Designing a minibinder against an HTH araC/xylS-type domain-containing protein

The target was an HTH araC/xylS-type domain-containing protein from Actinomycetes.

Target sequence: MRAEQYQRQLDAVTDYIYAHLDDDLSLEVLAHVSGFSRYHWHRIYRAVRGETAAQTVRRLRLERAAAMLTETSWSIERIAWKAGFTGTEVFSRAFLRSYGTTPSRFRTGGRPASTDSPATSSGSGSTSSAREAPGWPVRVEARCGYRLAVSEHCGSYLDIGRAFSRVRDRVGVENLMVAIYEDDPDAVPPADLRSAAGAVVDPGTKIPHDLVERRVPAGRYAIMRYVGPYSSMHDAYRWLYGRWLPSSGEEPRDHPIVEEYLTDPASTPPVDAVTDILLPLL

Starting binder sequence: MKEEELKKLMSKSSTSGREEELLKYVRENPELVDEAIKLAKEYRDYFGHDQYDDLIDLLEEIKNS

Co-folded model of the target and the binder:
Amino acid sequence: MRAEQYQRQLDAVTDYIYAHLDDDLSLEVLAHVSGFSRYHWHRIYRAVRGETAAQTVRRLRLERAAAMLTETSWSIERIAWKAGFTGTEVFSRAFLRSYGTTPSRFRTGGRPASTDSPATSSGSGSTSSAREAPGWPVRVEARCGYRLAVSEHCGSYLDIGRAFSRVRDRVGVENLMVAIYEDDPDAVPPADLRSAAGAVVDPGTKIPHDLVERRVPAGRYAIMRYVGPYSSMHDAYRWLYGRWLPSSGEEPRDHPIVEEYLTDPASTPPVDAVTDILLPLL
Amino acid sequence: MKEEELKKLMSKSSTSGREEELLKYVRENPELVDEAIKLAKEYRDYFGHDQYDDLIDLLEEIKNS
């Protein structure tokens, strides 16, 4: 898949949002519109566009409202509702933050309040001033699949350690520890995040009754080697989805991201921790 | 219970971009205002979106009214 096609598919998302601003726009609907995997579309969107889909929705609602303020004599309440807000308090606060003035004052002023209005920034200028991110090592490999004994985790990814402790207690500490992360933490609230903490097990291993079997499928993977603390890993994900993937000629497969933890956190300083991030490919 | 409903409304407002149900609930249950501000600050720190700055401001106005 070429970089131009990535942009076209992301444009389809923004075009759909603009056409449906007064609807409740779900992540599932937007995933379908994008034509990307539901596991990867928002990570691509966020990394390439520099904002989340929710931020795009809010920005476009405000742009529509600004147009209505100048083009109609409708009440502030009606404009807020027509732009996709459900109340004037949220609308007025968001409008003030974005445009530097109240909706009423904007209407009577008859012109944009500043040259950096969100609507005029549609040129989507790179914020980079001639510097390039260094990137991370990525290799593309065909991998055999493997079995996991997992403890499923629902909630903040910061709390997945409890699920890993449960797995280690049942399986032992010598197995490769693996996580499957189903949701983009930039799009899904912490309480709704889904993941699985697991240990790789041999084909003949009986899965303990309080764990669940998952499989990491055989196939092609982009494997990014990350060295460092987990608190900084988001930069590597941004680069993988925003820079490497669109220029790679690859397309993500419809399977969640997988992390393989190659170092033992009990004996490894965070700055030396090694994690392989496995992006499944078509 | 009221704290569980607050958390559900915060999650719903985060995904819908619509905070009005949450604000109404806090006005009807003013004893929750400090917990709502704490939760909104957690969402702000987590997501980094301007909507949470706006939400925190509105919740502080409820608290101080």

Every structure and binding effect described here was computed, and none was measured.

Swapping E20->R, L23->M and D53->N into the binder gave a weaker predicted binder than the start. E20 had hydrogen-bonded to the target's T86 and G87 and rested against V90, while L23 and D53 only grazed the surface. The mutant could not be placed reliably. The charge reversal at E20 was a natural suspect, but the substitutions came together, and the start remained the parent.

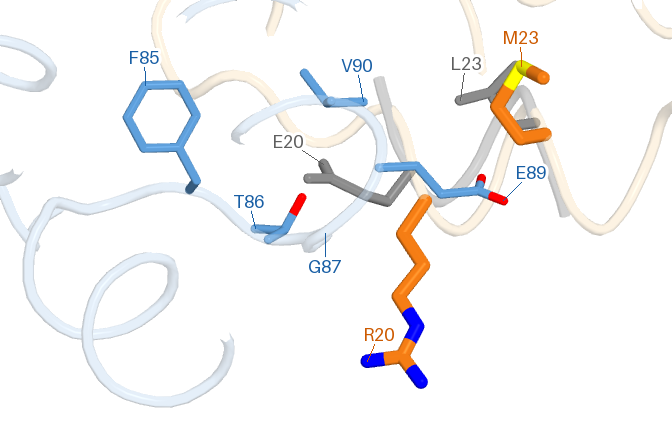
E20->R and L23->M near the target's T86, G87, E89 and V90, with old side chains gray, new ones orange and target residues blue. Here and below, any dashes link polar atoms that lie close in one sampled model; some don't hold up in repeat predictions, and the text doesn't count them.

Once Y46->M was made in the binder's third helix, it was predicted to bind more loosely. The tyrosine had lain against P185 and P190 in a target loop region, hydrogen-bonding to the P185 backbone. Methionine has neither the ring nor the hydroxyl, which may explain why its binding mode was uncertain.

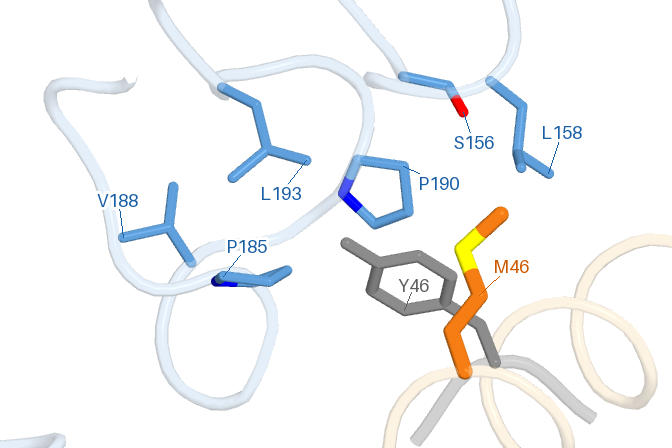
Y46->M beside the target's P185, V188 and P190.

The mutant D57->E, in the binder's fourth helix, brought a predicted gain in affinity. Aspartate had formed a salt bridge with the target's R97, and glutamate kept it while also reaching R93. One extra methylene apparently let the same charge serve both arginines. This became the parent.

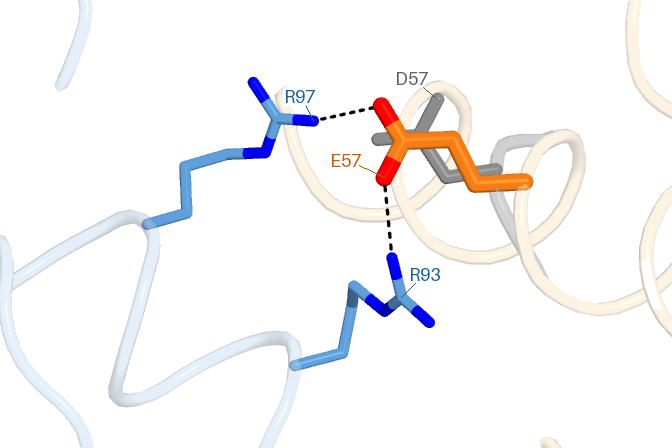
D57->E with the target's R93 and R97.

According to the structural model, E19->M, D50->W and E61->S together greatly decreased binding. In the parent, E19 paired with the target's R58, D50 leaned on R97, and E61 paired with R93. No dependable complex emerged. Stripping acids from a face that meets arginines probably hurt, although we cannot divide the blame.

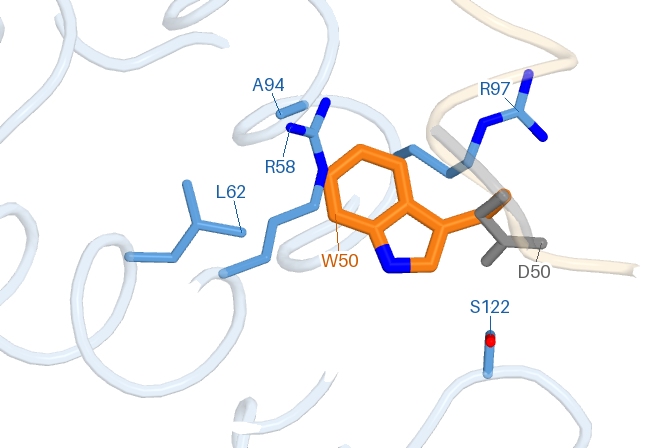
D50->W near the target's R58, A94 and R97, with the mutant laid onto the parent's pose.

Swapping in R18->Y, in the binder's first loop, left it a stronger predicted binder. Arginine had touched the target's T86 and hydrogen-bonded to the G84 backbone, but sat near the like charge of R61. Tyrosine made no lasting contact. Elsewhere, the binder's E20 gained a hydrogen bond to the target's E89 backbone, and its S16 backbone lost one to R61. Relief of repulsion may have helped, though the contacts leave the reason open. This mutant became the parent.

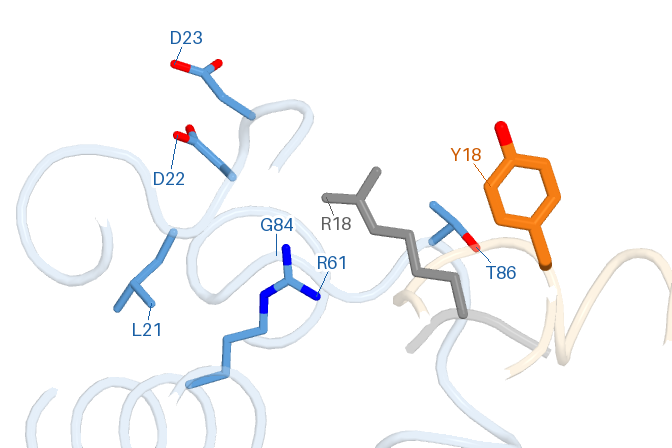
R18->Y near the target's D22, R61, G84 and T86.

With T15->N, S16->P and Y18->R adopted in that loop, the binder was predicted to bind much more tightly. Where threonine had made no stable contact, N15 hydrogen-bonded to the target's R61. Serine had hydrogen-bonded to R61, and P16 did so through its backbone while nestling against the target's A54, V57 and R58. R18 recovered its old contacts, repulsion included. The binder's G17 gained backbone hydrogen bonds to the target's T86 and F47 reached A187, while E19 lost its salt bridge to R58.

Because R18 was simply restored, the advance over the earlier D57->E design belonged to N15 and P16 jointly. Proline restricts a backbone, so it may have held the loop in a shape that fitted. We carried this mutant forward as the parent.

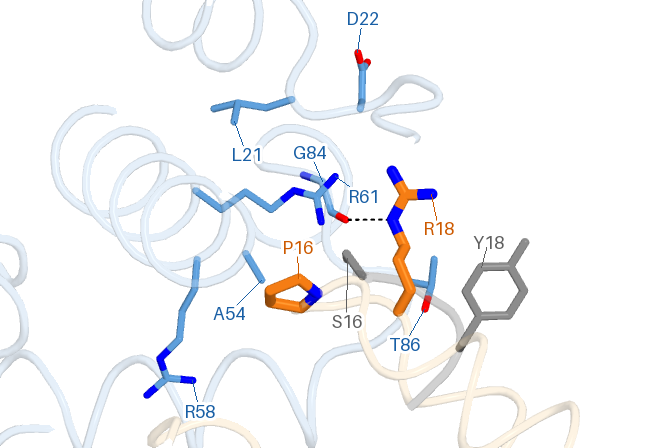
S16->P and Y18->R with the target's A54, R58, R61, G84 and T86.

For the binder mutant P16->I, the prediction was a large loss of affinity. Isoleucine kept the backbone bond to the target's R61 but left A54, V57 and R58 for L25. The binder's N15 and G17 lost their hydrogen bonds, even as E19 regained its salt bridge. That suggests proline was shaping the loop, which hydrophobicity alone could not do.

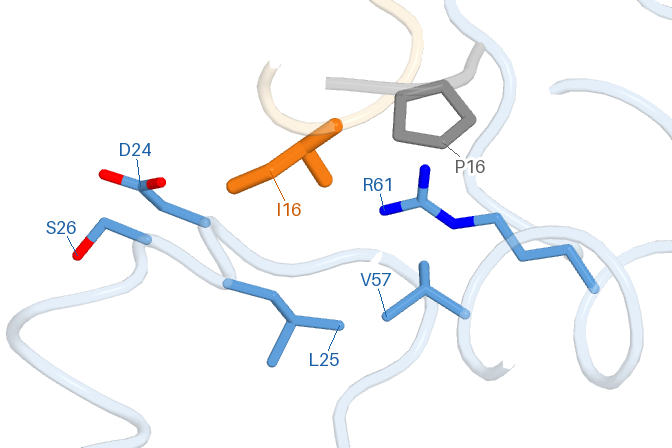
P16->I near the target's L25, V57 and R61, with the parent laid onto the mutant's pose.

In the model, Y46->D, D54->E and E57->L sharply decreased binding. They removed the binder's ring beside the target's P185, lengthened the acid between R58 and R97, and took away the charge paired with R93 and R97. The mutant had no trustworthy placement, and any of these changes could have contributed.

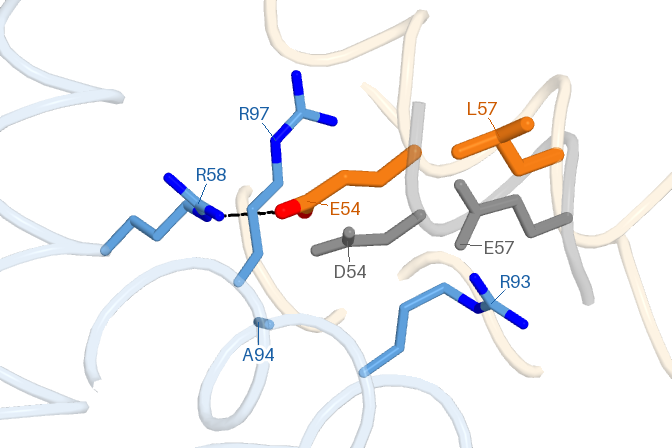
D54->E and E57->L facing the target's R58, R93 and R97.

Putting Y43->V into the binder's third helix gave a weaker predicted binder. Tyrosine had rested on the target's P189, whereas valine, presumably too short, made no consistent contact. The binder's H49 also lost a hydrogen bond to the target's T52.

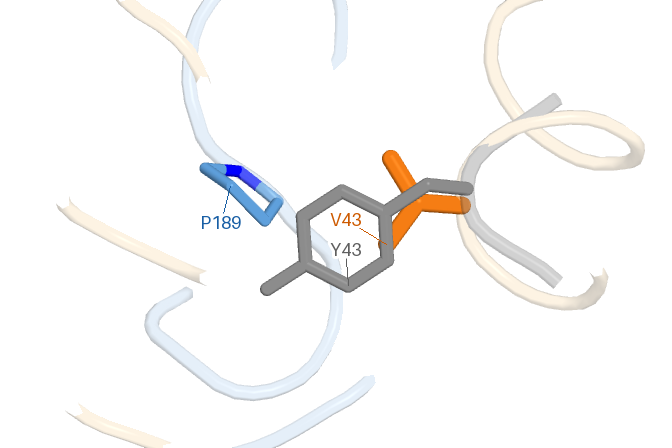
Y43->V beside the target's P189.

Once Q51->E was introduced in the fourth helix, the binder was expected to bind far more loosely. Glutamine had lain against the target's R58, so you might have expected a salt bridge from glutamate. Instead, the model found no convincing complex. The contacts do not explain this, but a nearby arginine was no guarantee that an acid would help.

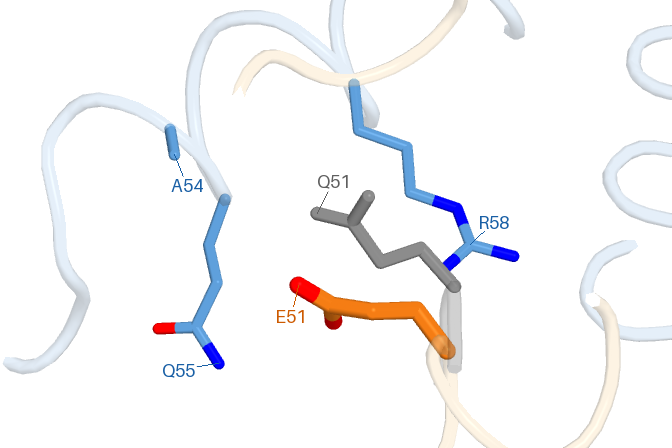
Q51->E near the target's A54, Q55 and R58.

The binder mutant D54->Q showed a large predicted loss of affinity. Aspartate had formed salt bridges with the target's R58 and R97 and sat against R93. Glutamine is neutral and longer, so it probably could not hold that arrangement, and its position on the target was left uncertain.

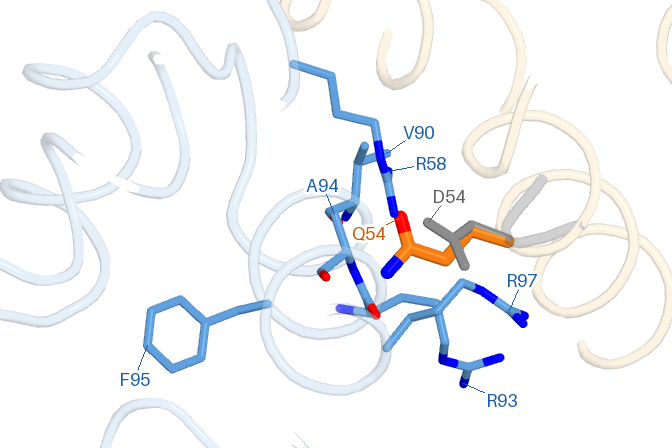
D54->Q among the target's R58, R93 and R97, with the mutant laid onto the parent's pose.

According to the model, Y46->L strongly decreased binding. The binder's leucine still touched the target's P190, but lost both the packing and the hydrogen bond at P185. A new contact between the binder's S11 and the target's P189 did not compensate. As with methionine, a greasy side chain seemed a poor replacement for a ring tipped with a hydroxyl.

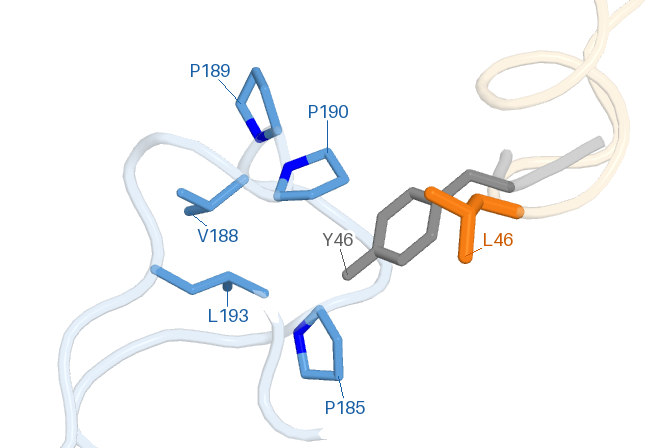
Y46->L beside the target's P185 and P190.

Swapping in F47->H next door left a much weaker predicted binder. Phenylalanine had spread across the target's D186, A187, V188 and P189. Histidine packed only on D186, though it hydrogen-bonded to the P185 and V188 backbones. The binder's Y46 lost its own bond to P185, while S11, R18 and Y46 picked up contacts elsewhere. Broad nonpolar coverage appeared to matter more here than added polar bonds.

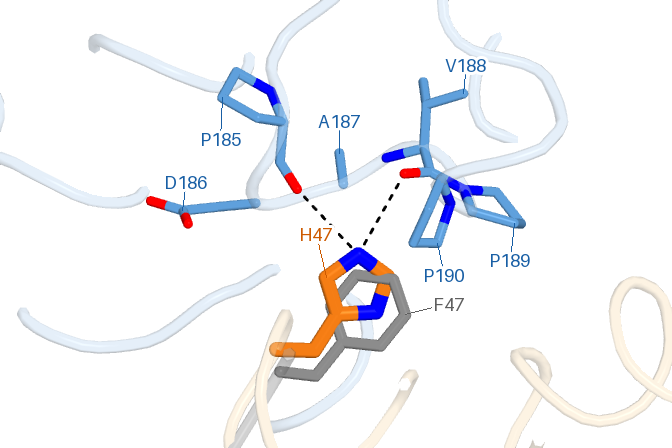
F47->H against the target's loop from P185 to P189.

With G17->E in its first loop, the binder was predicted to bind far more loosely. Glycine had hydrogen-bonded to the target's T86 through its backbone, and the mutant yielded no reliable binding mode. Glycine permits close approaches and unusual backbone angles, and a side chain may have spoiled either.

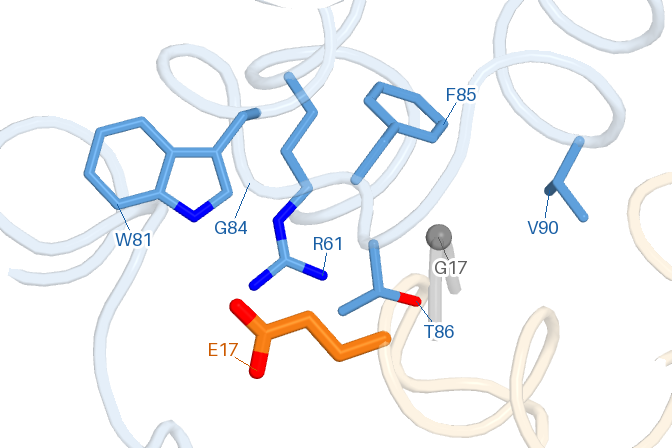
G17->E near the target's R61, F85 and T86, with the mutant laid onto the parent's pose.

For D50->R, in the binder's fourth helix, predicted affinity fell steeply. Like aspartate, arginine lay against the target's R97, but it now set one positive charge beside another. The binder's N15 also lost its hydrogen bond to the target's R61. Repulsion was the likely cause.

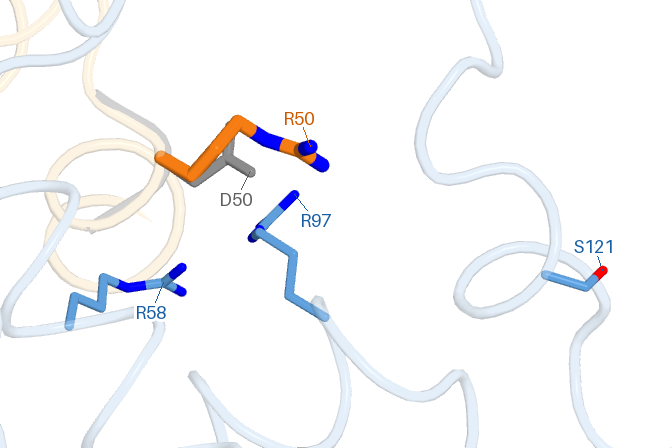
D50->R near the target's R58 and R97.

In the structural model, S14->T, F47->V and E57->Q greatly reduced binding. The binder's S14 had only brushed the target's A54, but F47 had covered D186 through P189, and E57 had paired with R93 and R97. The mutant could not be positioned with confidence. Losing the ring and the charge were both plausible causes, which this mutant could not separate.

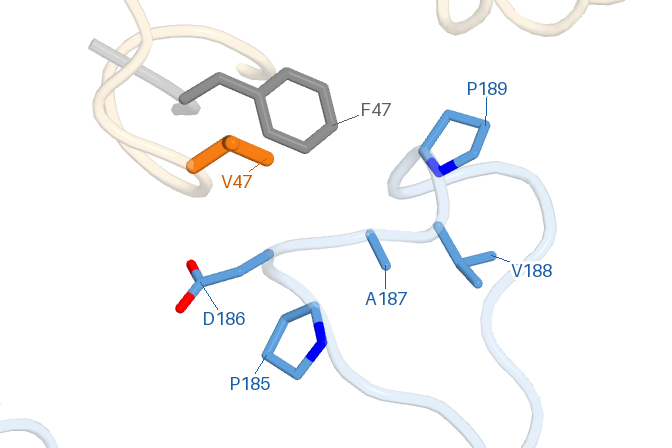
F47->V against the target's D186, A187, V188 and P189.

Swapping in D54->E on its own left a far weaker predicted binder. Glutamate kept the salt bridge to the target's R58 and packed on R93, A94 and R97, but lost the salt bridge to R97. The binder's N15 also let go of the target's R61, and E20 stopped packing on T86. Taken with the glutamine result, this suggests the site needed aspartate's short reach. The same lengthening had helped at binder position 57.

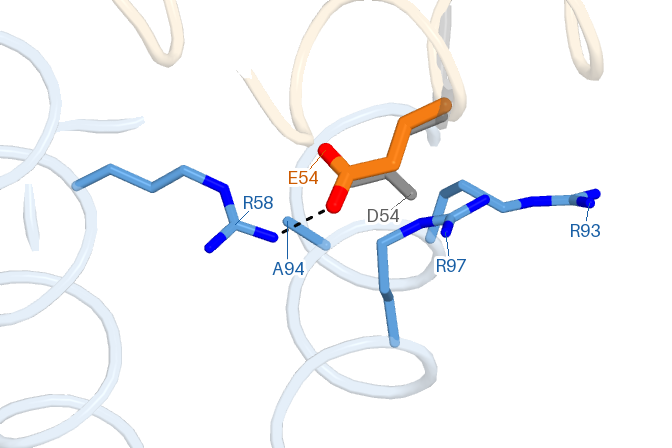
D54->E among the target's R58, R93, A94 and R97.

The best design, then, carried T15->N, S16->P and D57->E, with the original R18 back in place. It was predicted to bind far better than the start, and its interface was modelled with confidence.

Final binder sequence: MKEEELKKLMSKSSNPGREEELLKYVRENPELVDEAIKLAKEYRDYFGHDQYDDLIELLEEIKNS

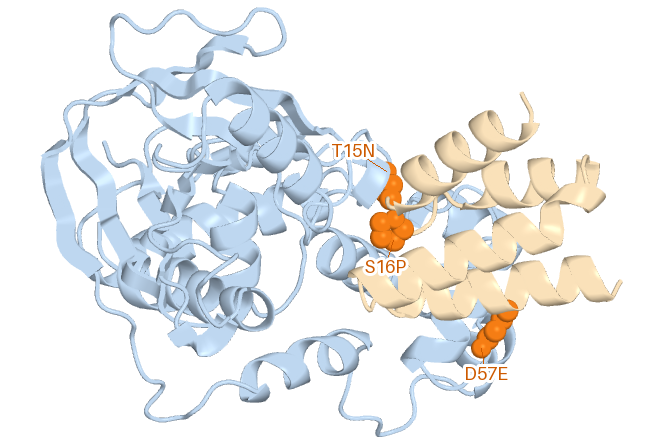
The final complex, with the target pale blue, the binder pale orange and side chains that differ from the start as orange spheres.

So what did this target want? Facing its R58, R93 and R97, the predictions favored acids of the right length: a short aspartate at binder position 54 and a longer glutamate at 57. D50 and E61 lay on the same face, though E61 was never changed alone. Positive charge at 50 was disfavored, and so was an acid in place of the neutral Q51.

Against the target's proline-rich stretch from P185 to P190, the predictions favored aromatic rings on the binder: tyrosine at 43, tyrosine with its hydrogen bond at 46, and phenylalanine at 47. Aliphatic replacements at 43 and 46, and the more polar histidine at 47, were ones to avoid.

Beside the target's R61 and T86, they favored a binder loop of N15, P16 and G17, with proline apparently setting the shape and glycine leaving the backbone free to hydrogen-bond. Position 18 was less settled, since tyrosine helped in the earlier loop but was never tried in this one. Across the interface, the predictions warned against assuming that a similar side chain would do the same job.